The target is a nuclear transport factor 2 family protein from Phenylobacterium.

Target sequence: MRRFILGAALALGCAMPAVAADAEDAAIVAQIERFFGAMRAQDTATLKAILVDDAALTAQRVRPEGVQLRRYVGREWADSVGGQPGLDERVWDPLVMRRGPMAVVWAPYEFRLNGKTTHCGIDVFDMVKIEGAWRIAHLMWTQEPDGCAELKAPPKKR

Starting minibinder sequence: MTADERRFVRELLARMGVSRDNANAVVAYVGEPTLGLGVEPENLDDEAKAAAERVRRELEAYRRR

This is the structural model for those sequences.
């Protein structure tokens, strides 16, 4: 005798909002993957289309003596990076937090130059939805030359 | 680095006989102040390190012209 009294109605109601949220999260992640693909392909136009016009970029270099902070103008950065072959940045397990036209994405990343890893770190994307498209308003990241093993390890239980 | 400077540097690296991969690494390393890609000296082999030292001198001279 099978009785699925509560699950059918409650699951259907809960599933509809979750499905809508998942679709927007997937669109956000797709734009981030498109951004990294444009870096790999030296596609300056796509980089600029995903960055908002006045996007800022902030790198945090993590060293034994401390953190060094460096800032870049997004469209100038896109011109320089888009002309540079051999760049390959990839993320895994992106965490999306979204509210209306705002999202923040936290993702570990690995950077490779000519197929060789230089460092890992965390990317933090401040995303905004403008005219139906998710774009990058600010990107902050750490540069951790010794961080790859820890960042690639499974999360530890507390 | 400007687009003209990048072209100058790549032409210099080609004349020096530097491999394409090492030319990419040298441009990324020398351009670090504007690229911010996190390329450090330990990411360069001996050919790339030597080329980078020459590139920095030649680029400095190019900028003074």
């Amino acid at each position: 005798m099978r009785r699925f009294i509560l699950g059918a109605a409650l699951a259907l109601g809960c599933a509809m909002p979750a499905v809508a949220a998942d679709a927007e999260d997937a669109a956000i992640v797709a734009q981030i993957e498109r951004f990294f693909g444009a870096m790999r392909a030296q596609d300056t136009a796509t980089l600029k289309a995903i960055l908002v016009d006045d996007a800022a970029l902030t790198a945090q270099r993590v060293r034994p003596e401390g953190v060094q902070l460096r800032r870049y103008v997004g469209r100038e950065w896109a011109d320089s990076v888009g002309g540079q072959p051999g760049l390959d940045e990839r993320v895994w397990d992106p965490l999306v937090m979204r509210r209306g036209p705002m999202a923040v994405v936290w993702a570990p990343y690995e950077f490779r130059l000519n197929g060789k890893t230089t460092h890992c770190g965390i990317d933090v994307f401040d995303m905004v939805k403008i005219e139906g498209a998710w774009r990058i308003a600010h990107l902050m990241w750490t540069q951790e030359p010794d961080g790859c093993a820890e960042l690639k390890a499974p999360p530890k239980k507390r | 680095m400007t687009a003209d400077e990048r072209r100058f540097v790549r032409e210099l690296l080609a004349r020096m006989g530097v491999s394409r991969d090492n030319a990419n690494a040298v441009v990324a390393y020398v351009g670090e102040p504007t690229l911010g890609l996190g390329v450090e000296p330990e990411n360069l082999d001996d050919e790339a390190k030597a080329a980078a030292e020459r590139v920095r001198r030649e680029l400095e001279a190019y900028r003074r012209r």

Every structure and every change in binding described here is a computed prediction, not a measurement.

The first candidate is L37M+E40D, and its predicted binding is much weaker than that of the starting design, which remains the current lead. Both swaps fall in a binder loop, where Leu37 rests against the target's Leu87 and Phe111, and Glu40 forms salt bridges with the target's Arg61 and Arg63. Methionine is hydrophobic but more flexible than leucine, while aspartate keeps the charge on a shorter arm. The candidate has no reliable placement on the target, and the loss cannot be divided between the swaps.

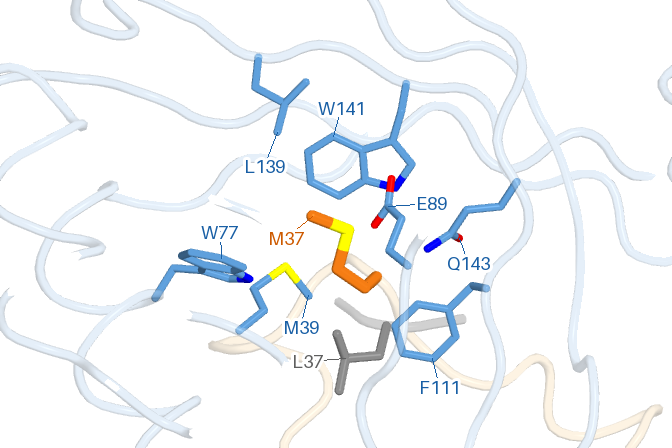
L37M near target residues including Trp77, Phe111 and Trp141, with the old side chain gray, the new one orange and the target's residues blue. Dashes in these pictures mark polar contacts in a single prediction; some don't hold up in repeat predictions, and the text doesn't count them.

As for D21W+V39W, the binder is predicted to end up binding far worse. Its Asp21, in the second helix, lies against the target's Asn114 and makes a backbone hydrogen bond with it, while Val39 in the loop contacts the target's Leu113. No dependable complex emerges with the tryptophans. One or both large rings may simply lack room.

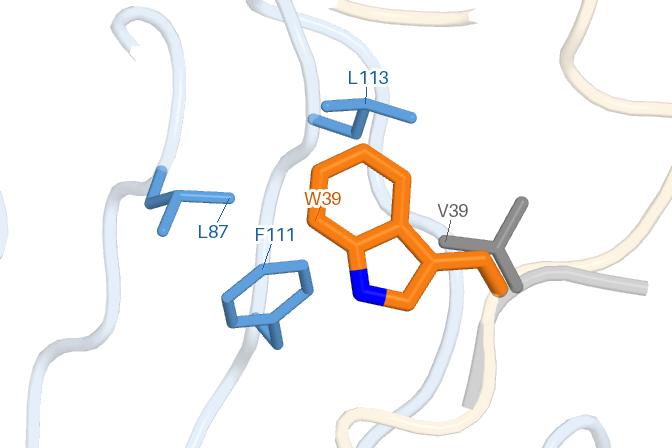
V39W with the target's Leu87, Phe111 and Leu113.

With E40D alone, interaction with the target is expected to be strongly disfavoured. The binder's position becomes uncertain, so nothing definite replaces the salt bridges to the target's Arg61 and Arg63. Since aspartate is glutamate minus one methylene, the inference is that reach matters as well as charge. This swap could account for the first candidate's loss by itself, which leaves L37M unjudged.

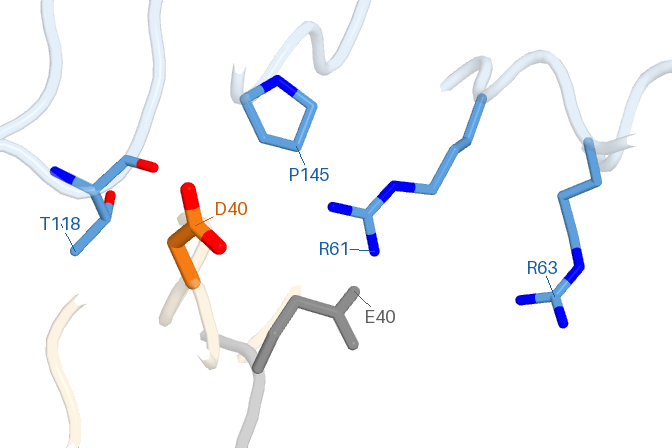
E40D with the target's Arg61, Arg63, Thr118 and Pro145.

The V27D swap leaves predicted affinity about where it is, and is not kept. Val27, in the binder's second helix, only grazes the target's Gln84, and aspartate does the same. A position on the fringe of an interface can often take a charge because it stays exposed to water.

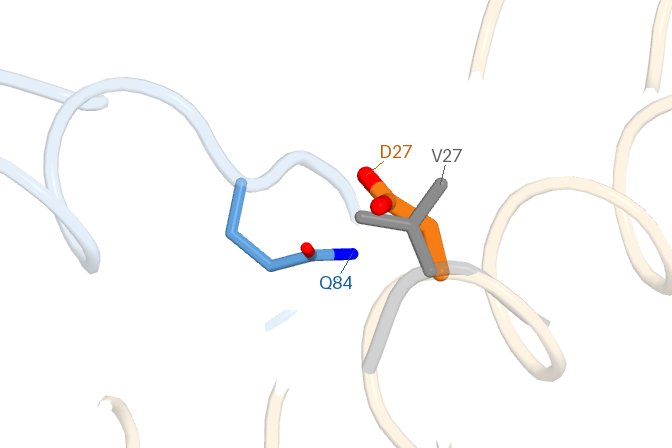
V27D beside the target's Gln84.

The likely effect of E32D+E40V is that binding gets much weaker. Glu32, in the binder's second helix, lies against the target's Arg61 and pairs with its charge, so this arginine has both Glu32 and Glu40 as partners. The candidate shortens one acid and removes the other, and its modelled placement is unreliable. Poorer charge pairing is a plausible cause, though neither swap is isolated.

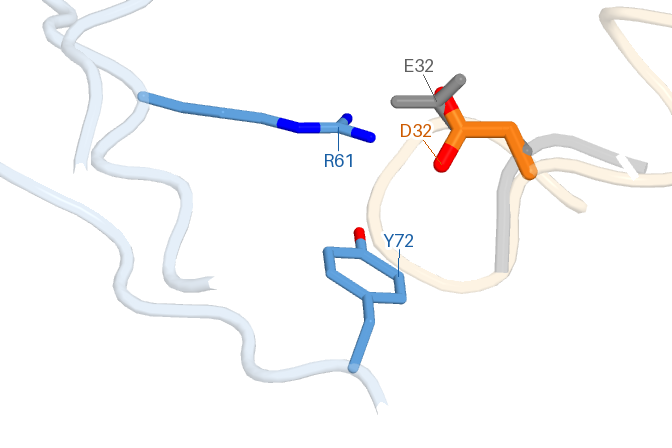
E32D, laid onto the earlier design's pose, with the target's Arg61 and Tyr72.

Next comes D21H+E40D, whose computed binding is far weaker than that of the current lead. Histidine puts a ring where the binder's Asp21 meets the target's Asn114, and the acid facing the target's arginines is again shortened. The new contacts cannot be read with confidence. Because E40D is so costly alone, this says little about histidine at position 21.

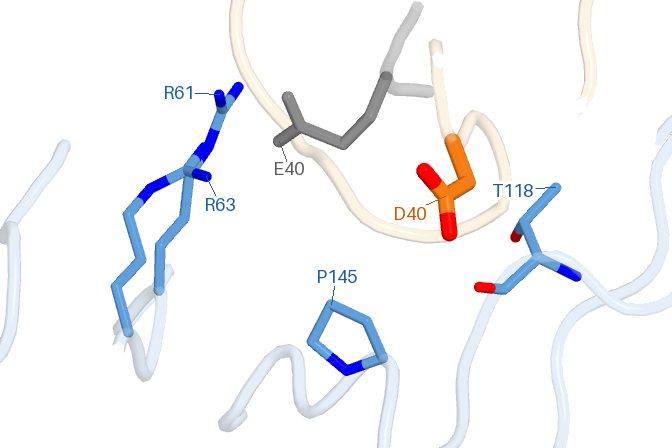
E40D, laid onto the earlier design's pose, with the target's Arg61, Arg63, Thr118 and Pro145.

As for E32I, the binder is modelled as binding worse, a plain loss though a smaller one than the preceding setbacks. Isoleucine cannot reproduce the salt bridge from the binder's Glu32 to the target's Arg61, and no settled binding arrangement appears. A branched hydrocarbon probably suits this polar spot less well than a flexible acid.

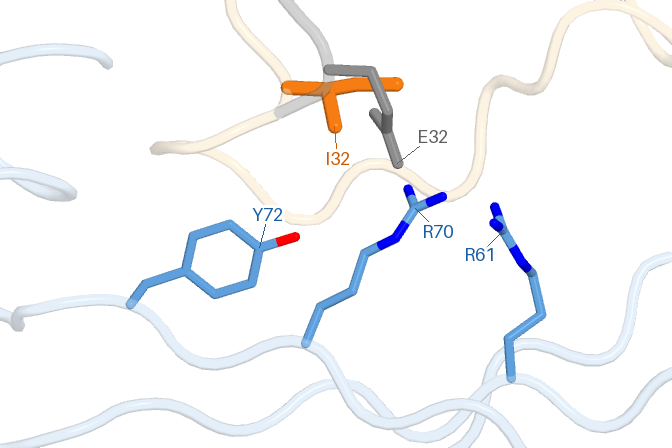
E32I with the target's Arg61, Arg70 and Tyr72.

Under A28N, interaction with the target is predicted to be heavily disfavoured. Ala28, in the binder's second helix, makes only slight contact with the target's Gln84 and Leu113, yet with asparagine the complex is no longer well defined. Such light contacts do not explain the loss. Perhaps the space fits only a small side chain, or asparagine, a poor helix former, unsettles the helix.

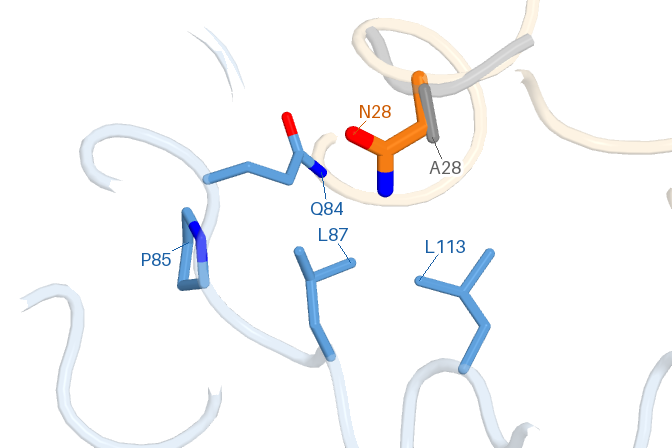
A28N, laid onto the earlier design's pose, with the target's Gln84, Pro85, Leu87 and Leu113.

The D21G+E40N pair severely compromises predicted affinity. Glycine strips away the binder side chain beside the target's Asn114 and may loosen the helix, while asparagine offers the target's Arg61 and Arg63 neither the charge nor the length of Glu40. Either could contribute, and there is no trustworthy model of the complex to tell them apart.

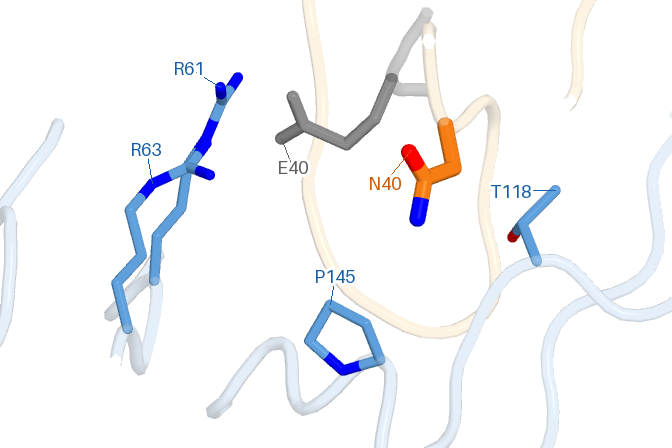
E40N, laid onto the earlier design's pose, with the target's Arg61, Arg63, Thr118 and Pro145.

The likely effect of P33E+T34I is that binding gets stronger, and this candidate becomes the current lead. Both positions lie in the binder's second helix. Glu33, like the proline before it, only brushes the target's Arg70 and Tyr72. Ile34 keeps threonine's light contacts with the target's Tyr72, Trp77 and Ser80, and also skims Glu76. The contacts change too little to explain the gain. An acid near an arginine, a more hydrophobic group near aromatic rings, or a helix relieved of proline might each help, but neither swap can take sole credit.

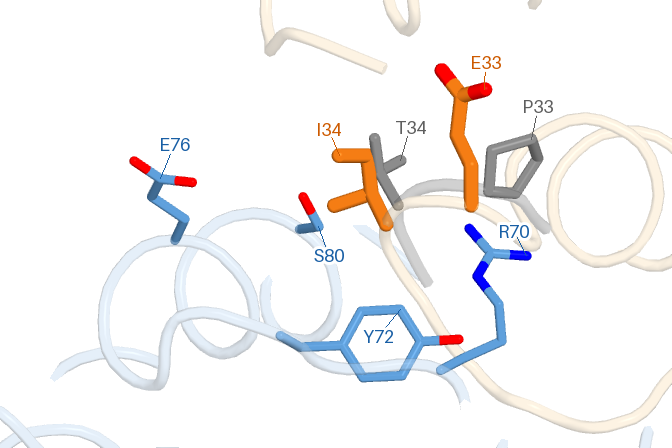
P33E+T34I with the target's Arg70, Tyr72, Glu76 and Ser80.

R6F, added to that pair, gives computed binding much stronger than that of the current lead, and is carried forward. Arg6, in the binder's first helix, lies against the target's Ser80. Phenylalanine keeps that contact and extends it to the target's Gln84, although the binder's Val39 loses its packing with the target's Leu113. A flat, rigid ring probably covers this patch better than a mobile charged chain, and costs less to take out of water.

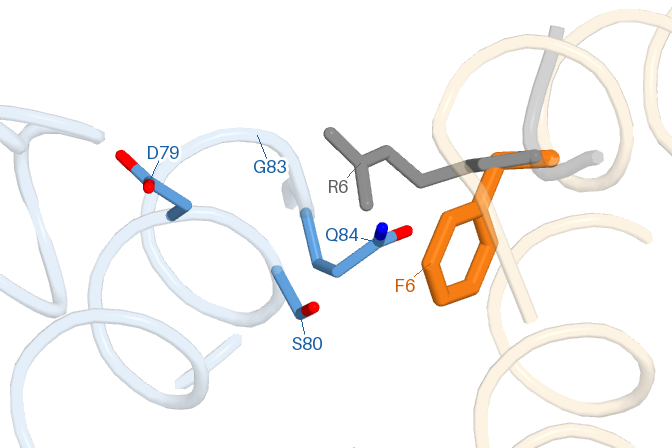
R6F with the target's Asp79, Ser80, Gly83 and Gln84.

As for L37K+E40R, the binder is expected to bind far worse. Lys37 still rests on the target's Leu87 and Phe111, but brings a charge to a hydrophobic patch. In the current lead, Glu40 has a salt bridge to the target's Arg61, which Arg40 gives up for contact with the target's Pro145. The binder's Arg10 also loses a hydrogen bond to the target's Gln84. Added packing of the binder's Val27 on Gln84 and Val39 on Leu113 does not compensate. Either positive charge could be at fault.

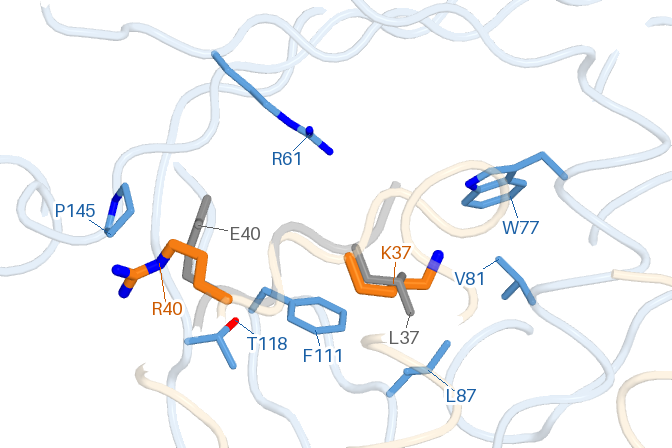
L37K+E40R with target residues including Arg61, Leu87, Phe111 and Pro145.

Under F6W+E33V, the modelled interaction is strongly disfavoured, with no convincing placement of the binder. Tryptophan enlarges the ring that covers the target's Ser80 and Gln84, and valine removes the acid near the target's Arg70 and Tyr72. The ring may be too big, or valine may suit the helix and its polar surroundings poorly.

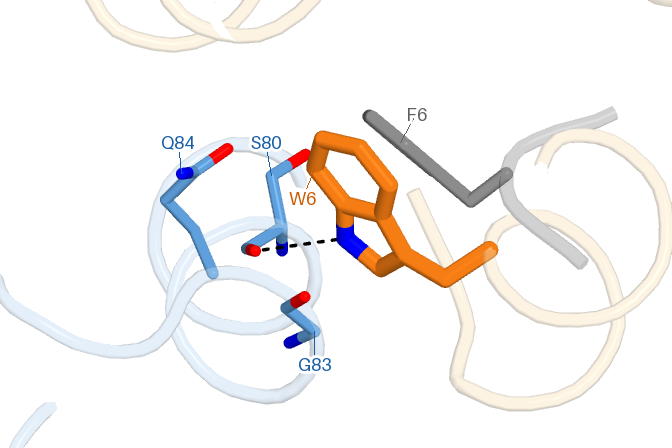
F6W with the target's Ser80, Gly83 and Gln84.

The A25Q+E33W pair sharply cuts predicted affinity. Ala25, in the binder's second helix, just reaches the target's Leu113 and Asn114, and Glu33 sits similarly at the edge of the target's Arg70 and Tyr72. Both swaps add bulk, and the resulting complex is too uncertain to interpret. Crowding is possible, as is a cost of losing the acid.

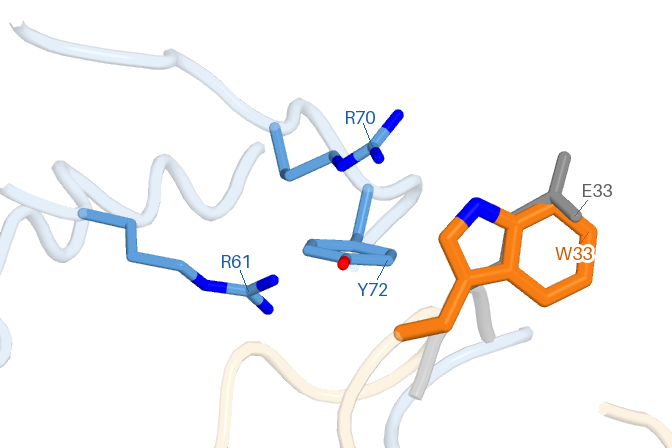
E33W with the target's Arg61, Arg70 and Tyr72.

The likely effect of N43D is that binding gets neither stronger nor weaker, so the current lead keeps its asparagine. This binder loop residue sits against the target's Thr118 in either form. The side chains are nearly the same shape, which suggests the contact is indifferent to the added charge.

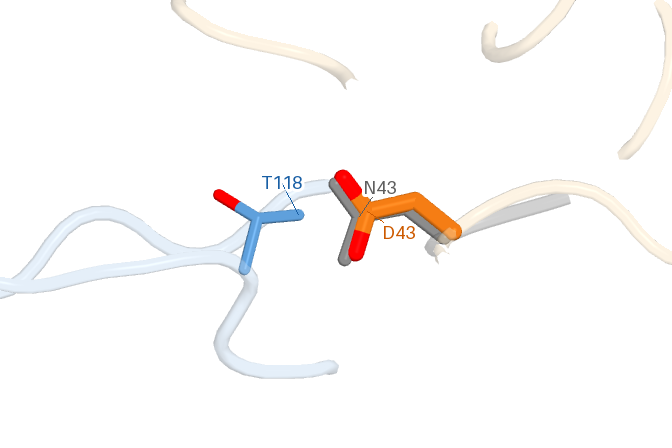
N43D beside the target's Thr118.

For M1L+E40K, predicted binding is much weaker than that of the current lead. At the binder's N-terminus, Met1 hardly reaches the target's Ser80, and leucine makes no lasting contact. Lys40 loses the salt bridge to the target's Arg61, leans on its Pro145 and puts a positive charge close to its Arg63. The binder's Val39 regains the target's Leu113, without rescuing the result. Charge reversal is the likelier culprit, although it is not tested alone.

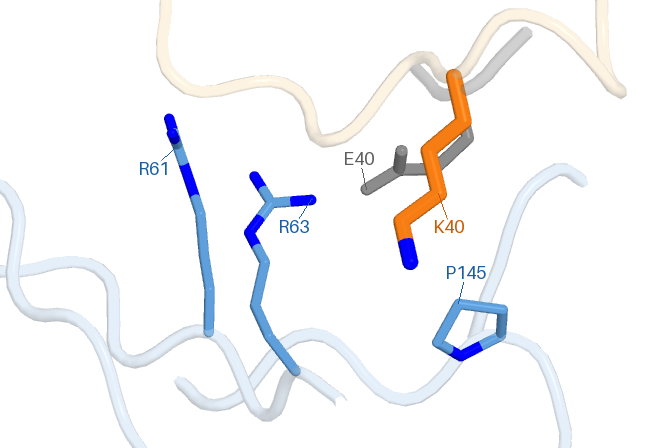
E40K with the target's Arg61, Arg63 and Pro145.

As for E32M, the binder ends up binding far worse in the prediction. In the current lead, Glu32 makes a backbone hydrogen bond with the target's Tyr72. Met32 instead lies against the target's Phe111 and Leu113, and the binder shifts. Its Met1 gains a backbone hydrogen bond to the target's Ser80, Glu33 pairs with Arg61, and Leu35 packs against Trp77. However, the binder's Phe6 leaves the target's Ser80 and Gln84, and Arg10 loses its hydrogen bond to Gln84. As with isoleucine, a hydrophobic residue here seems to disturb the placement, and new contacts need not repay those lost.

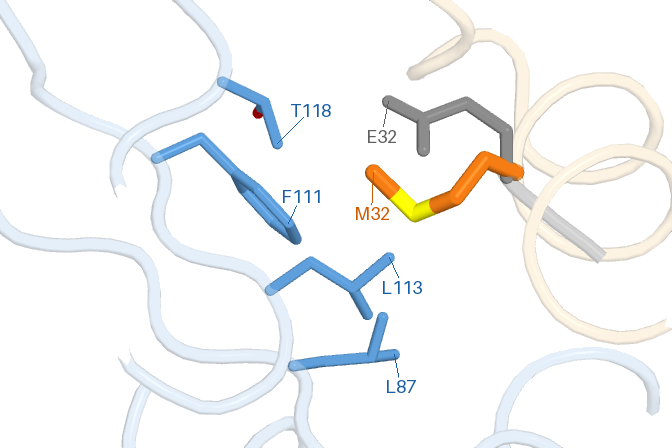
E32M, with the old binder laid onto the new pose, near the target's Leu87, Phe111, Leu113 and Thr118.

The best design overall carries R6F+P33E+T34I. Its predicted binding is much stronger than that of the starting design, and its interface is modelled with confidence.

Final sequence: MTADEFRFVRELLARMGVSRDNANAVVAYVGEEILGLGVEPENLDDEAKAAAERVRRELEAYRRR

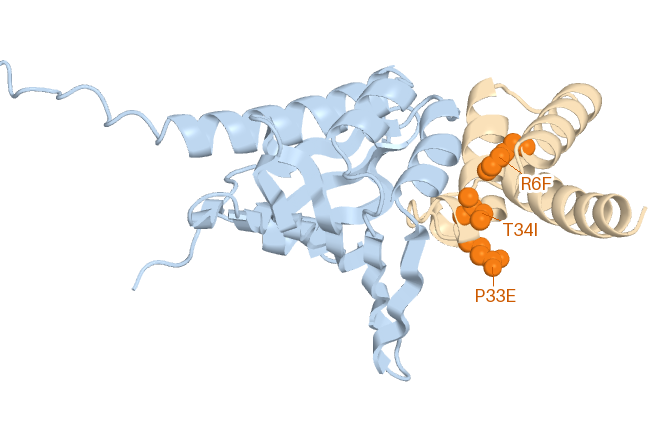
The whole final complex, with the target pale blue, the binder pale orange and the side chains that differ from the start as orange spheres.

The predictions favour a binder that covers the target's Ser80 and Gln84 with phenylalanine at position 6, while its Arg10 hydrogen bonds to Gln84 and lies against Pro85. The binder's Asp21 and Asn24 engage the target's Asn114. Hydrophobic packing comes from the binder's Leu35, on the target's Ser80, Val81 and Gln84, and from Leu37, on Leu87 and Phe111. Backbone hydrogen bonds tie binder positions 32, 35 and 36 to the target's Tyr72, Trp77 and Gln143, respectively.

The modelled interface prefers full-length glutamate at binder position 40, facing the target's Arg61, along with glutamate at 32 and alanine at 28. Glu33 and Ile34 are favoured as a pair, and positions 27 and 43 each tolerate aspartate. The predictions argue against shortening the acid at 40, placing a hydrophobic residue at 32, or putting asparagine at 28. On the weaker evidence of paired swaps, they also discourage neutral or positive residues at 40, lysine at 37, and tryptophan at 6, 21, 33 or 39.